Client: The target is a RelE/ParE-family toxin, the toxin half of a type II toxin-antitoxin system, from an unclassified Sphingopyxis. The binder is an 88-residue minibinder.
Target sequence: MTTASRPCGAKSRRASTVARPARSTGTASWNESSAPKAMRNITVRPAAEADIDNAADYTIEQWGIEQARHYIGDIRRAIERLAMDGLRHPKEADVLPGLRRARSGHHFIFYLIDDEQVDVIRVLHERRDATRQLKG
Starting binder sequence: MESVKKAKKKKKELIKEIRRYAKEAKDPETLRLVLRYFKRKIRKILRALGYENLDEAEEDPDASEELLDIKEDFRAVLKELYEKEKKR

Structure prediction before any mutation:
Amino acid sequence: MTTASRPCGAKSRRASTVARPARSTGTASWNESSAPKAMRNITVRPAAEADIDNAADYTIEQWGIEQARHYIGDIRRAIERLAMDGLRHPKEADVLPGLRRARSGHHFIFYLIDDEQVDVIRVLHERRDATRQLKG
Amino acid sequence: MESVKKAKKKKKELIKEIRRYAKEAKDPETLRLVLRYFKRKIRKILRALGYENLDEAEEDPDASEELLDIKEDFRAVLKELYEKEKKR
């Protein structure tokens, strides 16, 4: 079900085209919706949202609201970047087929990815055993 | 009673903490973090009293006056934070 076509055939096909970046840089019809559209949609599962909330509570309680703002913001931005860079992070096939992880600070973002979506499954502290947490 | 008394104490401490964080927060992103934290802590207090969230607690026609005061205090502070967030 994964769209194997993501083989970034763009890379292997050498993109017989340099996409014409078009000079629309001078006009923002691409920015008409306020931001460029991400290549993939991102879904954050309830368990991953709870993980982020737990990290936020811990960081607030240990280091205060401003440090938590920066730390959680970094996690959220790393999740957003997965729409564009999600294929560049290591696979964790031994934990779950297709799984990848991306580090943000002392946490790992665990997700699945195909041509259309990034599915963030969990956000776990680096000291937690991902196999135990993801398999039960 | 023990659980309502405990909830009132937790409410008082939580509101004091939240108002301090909100005063220190100088941008909307930090205020949203404070709001999310406050909502999670409210839910914990309410769950110890048998409610899933504020809406469920407000729908209980048999809630004691002490419980109603707790819910009203949480609602008032939430309104303060939402209004602070909307300024800019």
Which part of the target does the binder sit on?

Consultant: A helical surface. Target residues Asp53, Asp57 and Glu61 make one part acidic, Ile60, Ile65 and Ala68 are apolar, and Arg69 adds a positive charge. The binder answers mainly with its second helix: Leu33 and Val34 cover the apolar part, Arg40 pairs with Asp53 and Asp57, and Tyr37 reaches Glu61. Tyr21, on helix 1, packs on Ile60 and Ile65. Asp27, in the loop between those helices, pairs with Arg69. Both the structures and the binding effects we discuss are computer predictions, not measurements.

Client: The first candidate carries A25N, in the loop, and R40L, on helix 2. Does it bind the target better?

Consultant: No, it is predicted to bind worse, so the starting design stays the reference. Arg40 had salt bridges with the target's Asp53 and Asp57; Leu40 only packs on Asp57. Position 25 touches the target lightly either way. The pose also shifts, and Asp27 loses its salt bridge with Arg69. A likely reason is that leucine brings neither charge nor polarity to an acidic patch, though A25N came along too.

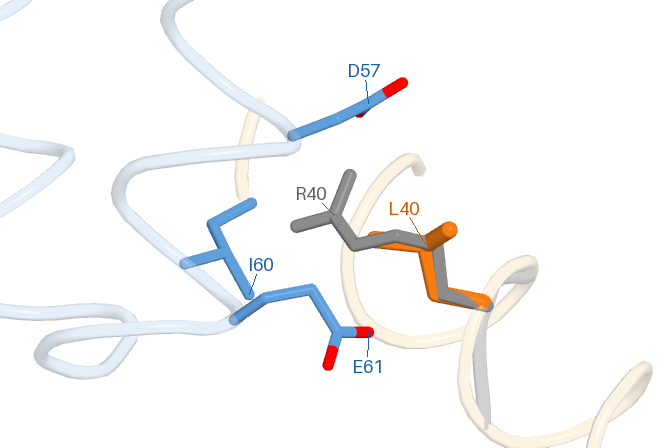
Close-up of R40L, old side chain gray, new one orange and target residues Asp57, Ile60 and Glu61 blue, with the old binder laid onto the new pose. Only one of the repeated predictions is pictured each time, with dashes for its possible hydrogen bonds; the description keeps to bonds found in a majority of the models.

Client: Next, back on the starting design, Y21Q on helix 1 and L33E on helix 2. What happens to affinity for the target?

Consultant: Predicted affinity falls sharply, and neither mutation is kept. Tyr21 packed on the target's Ile60 and Ile65, and Leu33 on Ile65, Ala68 and Arg69. With Gln21 and Glu33, the model finds no placement it can trust, so there are no new contacts to read. Plausibly, two polar side chains are a poor match for an apolar patch, but the pair can't be separated.

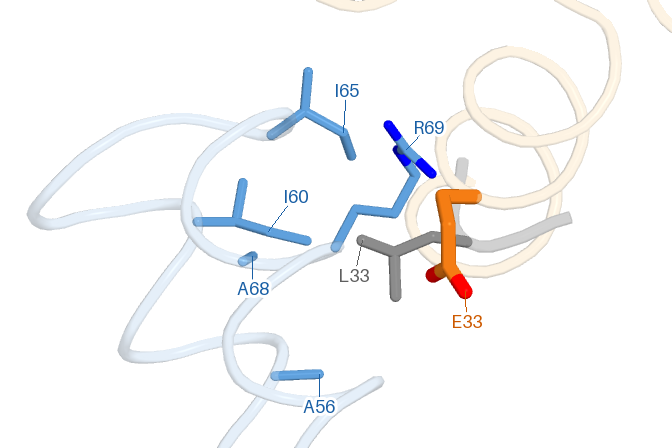
Close-up of L33E, with target residues Ala56, Ile60, Ile65, Ala68 and Arg69 drawn.

Client: True or false: Y21L plus T30W, the latter at the start of helix 2, changes binding very little compared with the best design so far?

Consultant: False; binding is predicted to deteriorate, and the candidate is dropped. Leu21 still packs on the target's Ile65 but loses Ile60. Thr30 only grazed the target, whereas Trp30 packs on Ile65 and Arg69. That gain comes with a shifted pose, in which Tyr37 loses its hydrogen bond to Glu61 and its packing on Asp57. Those losses may outweigh the bulkier contact, but which mutation causes them is unclear.

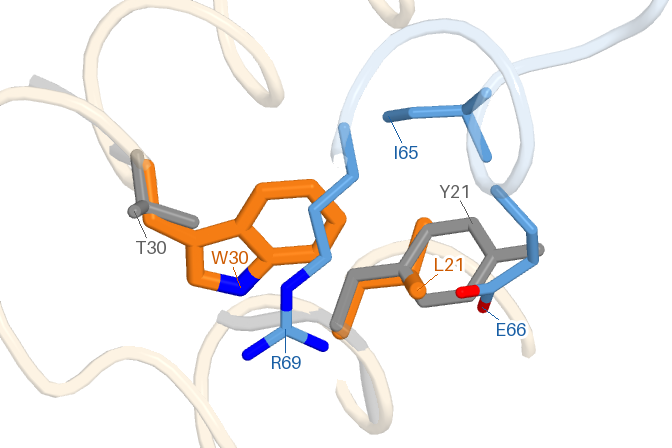
Close-up of T30W and Y21L, with target residues Ile65, Glu66 and Arg69 drawn and the old binder laid onto the new pose.

Client: Now R36G on helix 2, with E85L on helix 4. Would that leave the binder binding any differently?

Consultant: Yes, more strongly, by prediction. Both mutations are carried forward. Arg36 had salt bridges with the target's Glu49 and Asp53 but also sat near the like-charged Arg76; Gly36 touches nothing steadily. Position 85 has no steady target contact before or after. Removing the Arg36–Arg76 repulsion may help, yet two attractive pairings go with it, so the contacts don't really explain the gain.

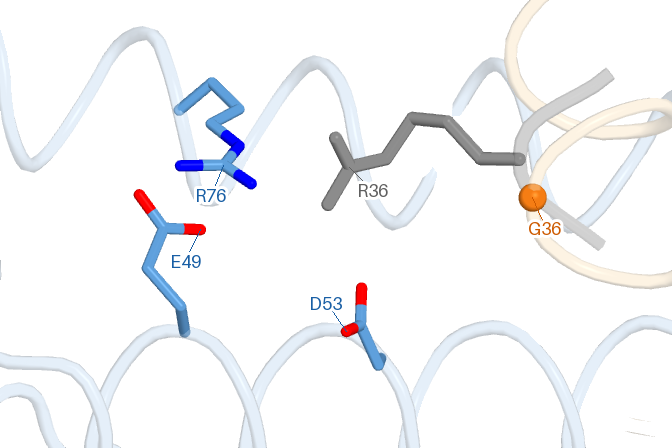
Close-up of R36G, with target residues Glu49, Asp53 and Arg76 drawn.

Client: On that new best, E29Q and V34Y, both on helix 2. Does this variant bind less well?

Consultant: Yes, the prediction is much weaker binding, and the best design stands. Val34 packed on the target's Ile65, while Glu29 had no steady contact. The model can't settle on a pose for the variant. Tyrosine is much larger than valine, so Tyr34 may not fit where Val34 did, but E29Q can't be ruled out as a contributor.

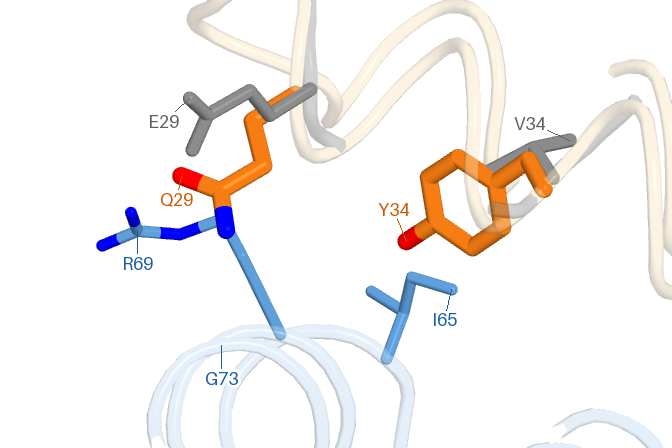
Close-up of V34Y and E29Q, with target residues Ile65, Arg69 and Gly73 drawn and the variant laid onto the earlier design's pose.

Client: E29Q again, this time with L33P. Does it make the binder bind better?

Consultant: No, it is predicted to bind far worse, and it goes no further. Leu33 packed on the target's Ile65, Ala68 and Arg69; with Pro33 no reliable pose emerges. Proline tends to disrupt a helix, and this helix carries most of the interface, which is a reasonable suspicion. Still, E29Q is present here as well.

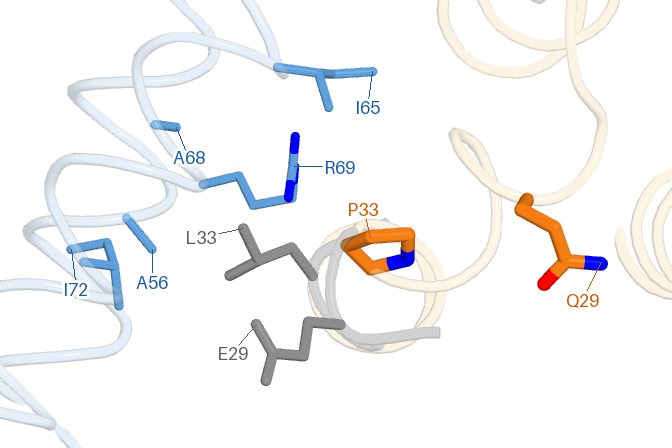
Close-up of L33P and E29Q, with target residues Ala56, Ile65, Ala68, Arg69 and Ile72 drawn.

Client: What happens to affinity when D27E and R40Y go in together?

Consultant: Affinity is predicted to hold steady, so the best design is unchanged. Tyr40 loses the salt bridges with the target's Asp53 and Asp57, but packs on Asp57 and hydrogen-bonds to Glu61. Glu27 only grazes Arg69, where Asp27 had a salt bridge. The pose moves, and Lys44 gains a salt bridge with Glu61. Unlike leucine, tyrosine has a polar hydroxyl, which may partly make up for the lost charge.

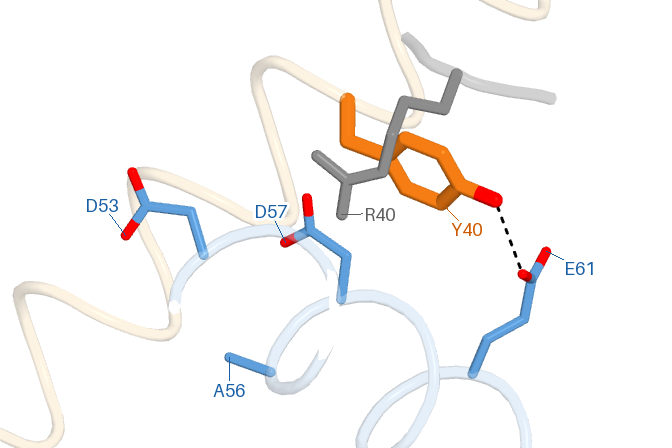
Close-up of R40Y, with target residues Asp53, Ala56, Asp57 and Glu61 drawn.

Client: True or false: D27E with E29L changes binding very little?

Consultant: False; binding is predicted to weaken, and neither mutation stays. Here Glu27 keeps the salt bridge with the target's Arg69. Leu29 now packs on Arg69, where Glu29 had no steady contact. So contact is gained, yet the result is worse. Swapping a negative side chain for a greasy one beside a positive residue is a possible reason, not a proven one.

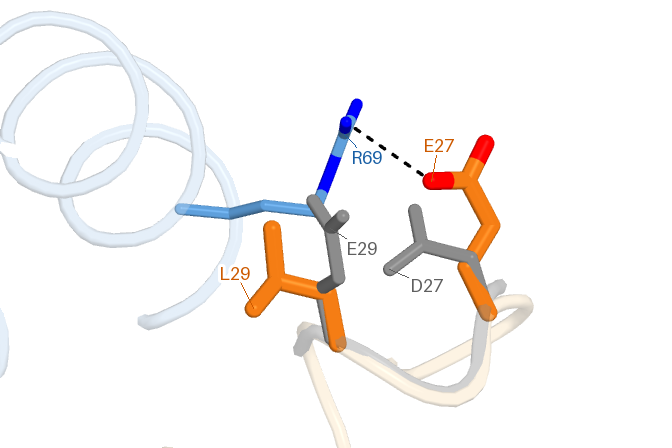
Close-up of E29L and D27E, with target residue Arg69 drawn and the old binder laid onto the new pose.

Client: Would T30D, at the start of helix 2, plus R75Y, on helix 4, leave the binder binding any differently?

Consultant: Yes, more strongly, according to the prediction, and both mutations join the best design. Thr30 packed on the target's Arg69 and hydrogen-bonded to it. Asp30 packs on Ile65 and Arg69 and forms a salt bridge with Arg69. Asp27 gives up its own salt bridge there, while Glu29 begins packing on Arg69. Position 75 makes no steady contact either way. Opposite charges meeting at Arg69 probably help, though R75Y's share is unknown.

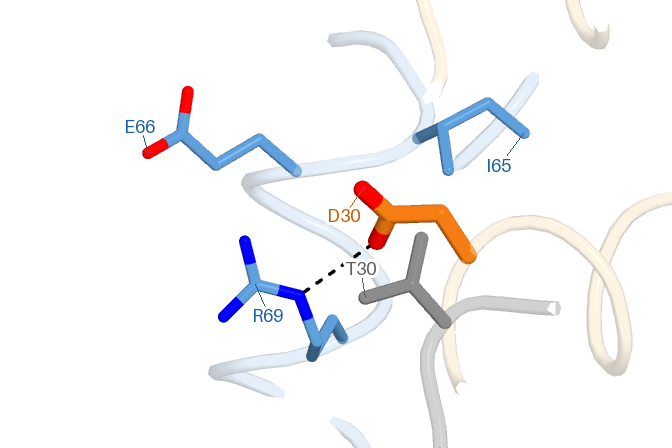
Close-up of T30D, with target residues Ile65, Glu66 and Arg69 drawn.

Client: On this updated design, P61E in a loop and K79E on helix 4. Does the variant bind less well?

Consultant: No, just as well, by prediction; the best design remains as it was. Neither position steadily touches the target before or after, so even reversing the charge at position 79 alters nothing at the interface.

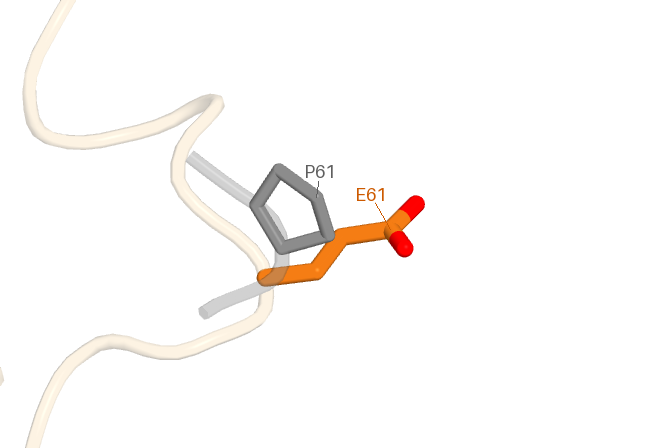
Close-up of P61E, with no target residue near enough to be drawn and the old binder laid onto the new pose.

Client: L33V and R40Y, both on helix 2. Does binding go up?

Consultant: No, it is predicted to drop a great deal, and the candidate is rejected. Leu33 packed on the target's Ala68 and Arg69, and Arg40 paired with Asp53 and Asp57. With both changed, the model has no trustworthy pose. R40Y was tolerated earlier beside D27E, which points to L33V: valine is smaller and may fill the patch less well. The rest of the design has changed since, so that remains an inference.

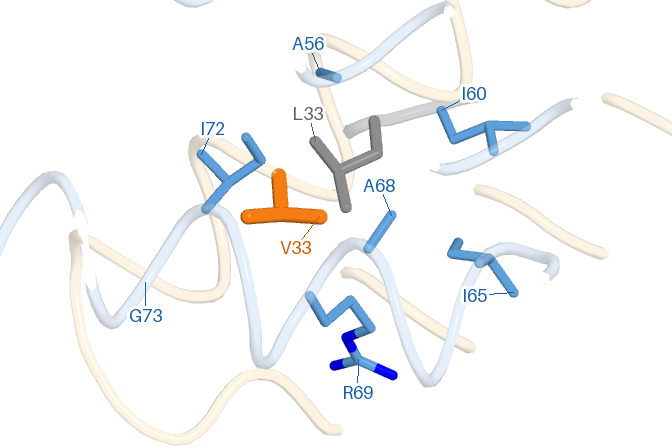
Close-up of L33V, with target residues Ala56, Ile60, Ile65, Ala68, Arg69, Ile72 and Gly73 drawn.

Client: What happens to affinity with E17A on helix 1 and E59A on helix 3?

Consultant: It is predicted to hold steady, and the best design stays put. Both glutamates lack steady target contacts, and so do the alanines. Removing two negative charges here leaves the listed interface intact.

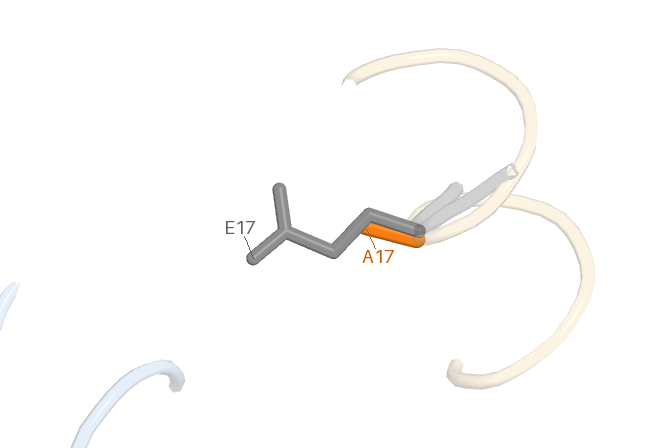
Close-up of E17A, with no target residue near enough to be drawn.

Client: True or false: P61E with L68D, on helix 4, changes binding very little?

Consultant: True, as far as the prediction goes, so nothing is carried forward. Both positions are away from the target in either version. Even putting a charge in place of Leu68 has no visible effect on the interface.

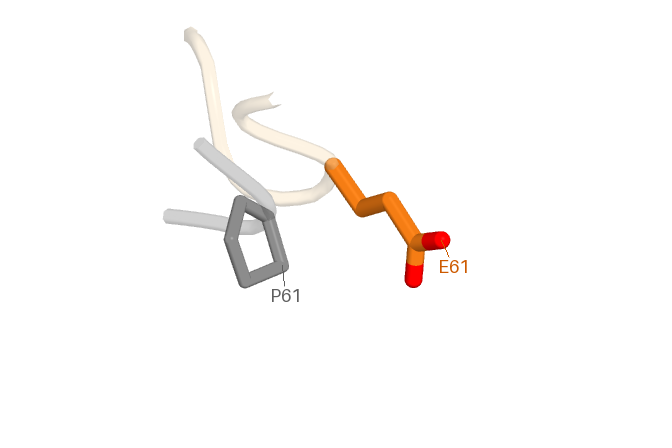
Close-up of P61E, with no target residue near enough to be drawn.

Client: Would F38L on helix 2 and Y82E on helix 4 leave binding any different?

Consultant: No, essentially no different in the model, and the best design is kept. Phe38 shares a helix with the key contacts but has no steady contact with the target itself, nor does Leu38. Position 82 is equally uninvolved.

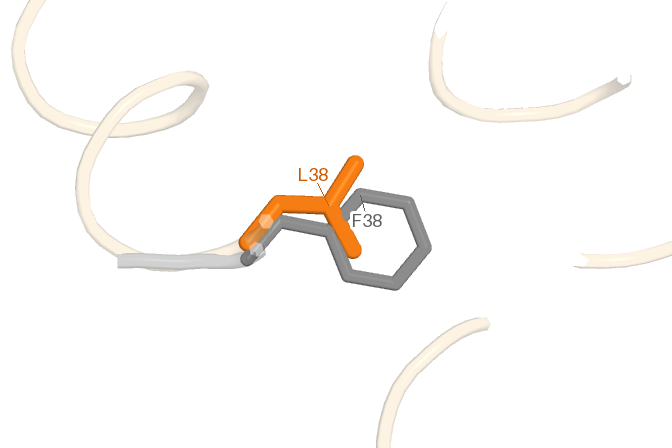
Close-up of F38L, with no target residue near enough to be drawn.

Client: M1S at the start of the chain and R20K on helix 1: does this variant bind less well?

Consultant: No, just as well, by prediction, and the reference doesn't change. Neither residue has a steady target contact before or after, and R20K also preserves the positive charge.

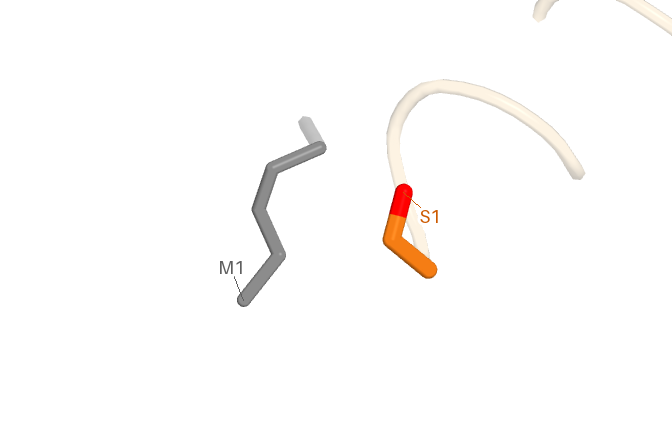
Close-up of M1S, with no target residue near enough to be drawn and the old binder laid onto the new pose.

Client: R20K again, now with D27N in the loop. Does the binder bind better?

Consultant: No, binding is predicted to stay about the same, and the best design holds. Asp27 packs on the target's Arg69, and Asn27 does too. Since Asp30 arrived, Asp27 no longer has a salt bridge to lose, which may be why dropping its charge costs little.

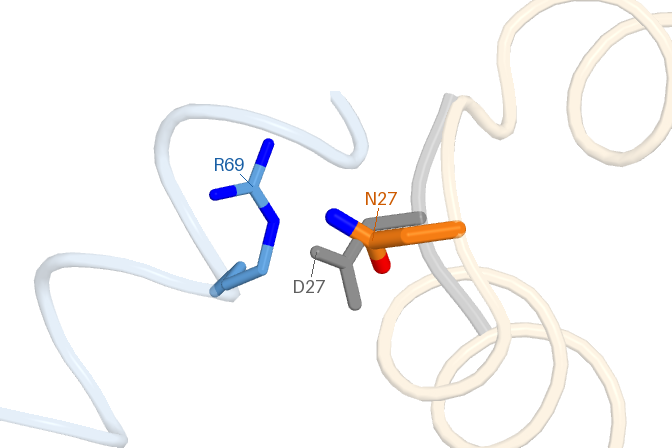
Close-up of D27N, with target residue Arg69 drawn.

Client: What happens to affinity when D27Q is paired with Y37K, on helix 2?

Consultant: It is predicted to fall steeply, and the pair is discarded. Lys37 still packs on the target's Asp57, Ile60 and Glu61, and trades the hydrogen bond to Glu61 for a salt bridge. Gln27 still packs on Arg69. Elsewhere, Arg40 stops packing on Asp57, and the binder's Glu17 comes near the like-charged Glu61. Losing the aromatic ring may matter, but these contacts don't account for so large a drop.

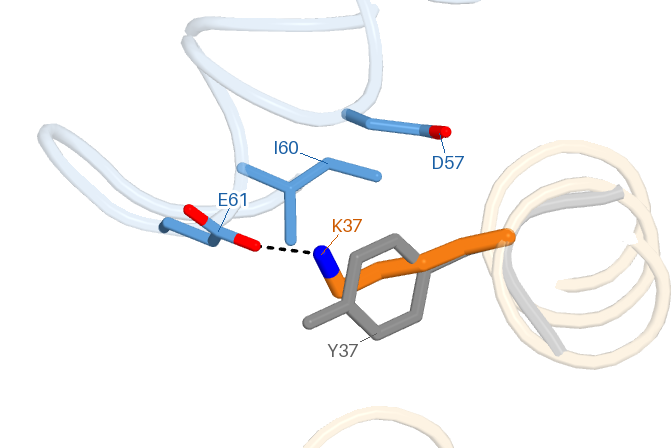
Close-up of Y37K, with target residues Asp57, Ile60 and Glu61 drawn and the old binder laid onto the new pose.

Client: True or false: D30E with R40H, both on helix 2, changes binding very little?

Consultant: False; binding is predicted to deteriorate badly, and the best design is retained. Asp30 and Arg40 held salt bridges with the target's Arg69 and with Asp53 and Asp57. The variant has no dependable pose. Glu30 keeps the negative charge but is longer, and histidine is a weaker positive partner than arginine; either could be at fault.

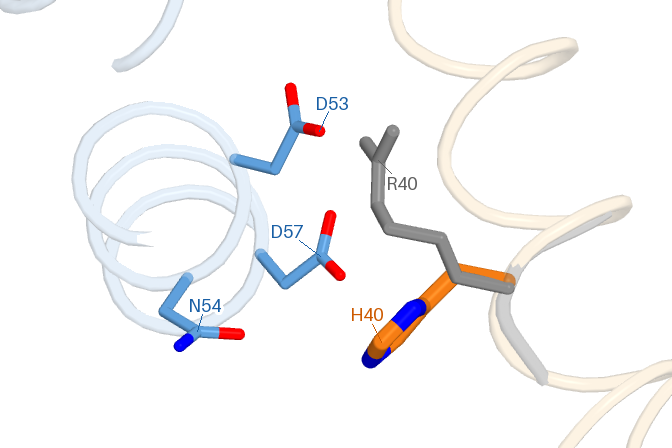
Close-up of R40H, with target residues Asp53, Asn54 and Asp57 drawn and the variant laid onto the earlier design's pose.

Client: So which design ends up on top?

Consultant: The one carrying R36G, E85L, T30D and R75Y, predicted to bind better than the starting design.
Final binder sequence: MESVKKAKKKKKELIKEIRRYAKEAKDPEDLRLVLGYFKRKIRKILRALGYENLDEAEEDPDASEELLDIKEDFYAVLKELYEKLKKR

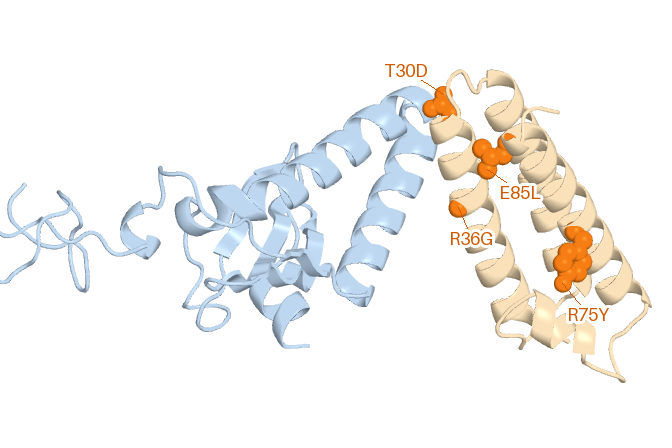
The whole final complex, target pale blue and binder pale orange, with the side chains that differ from the start as orange spheres.

Client: What does this target want from a binder?

Consultant: The predictions favor a helix that matches each part of the site. For the apolar part, keep Leu33: glutamate, proline and valine there all came with severe losses, though always beside another mutation. Keep Val34 and Tyr21 too, on thinner evidence. Tyr37, against Asp57, Ile60 and Glu61, looks best left aromatic.

Toward Asp53 and Asp57, position 40 favors arginine. Tyrosine was tolerated in one pair, while leucine and histidine appeared in losing ones. Toward Arg69, aspartate at position 30 is favored, and position 27 is more forgiving. Glu29 is unresolved, but leucine there looks unwise.

Avoid polar groups against the isoleucines, and don't assume more contact means better binding: Trp30 and Leu29 both gained packing in weaker candidates. Nor is every salt bridge worth keeping, since the design improved when Arg36 went, alongside E85L. Positions without steady target contact, such as 17, 59, 61, 68 and 79, appear free to vary as far as predicted binding goes.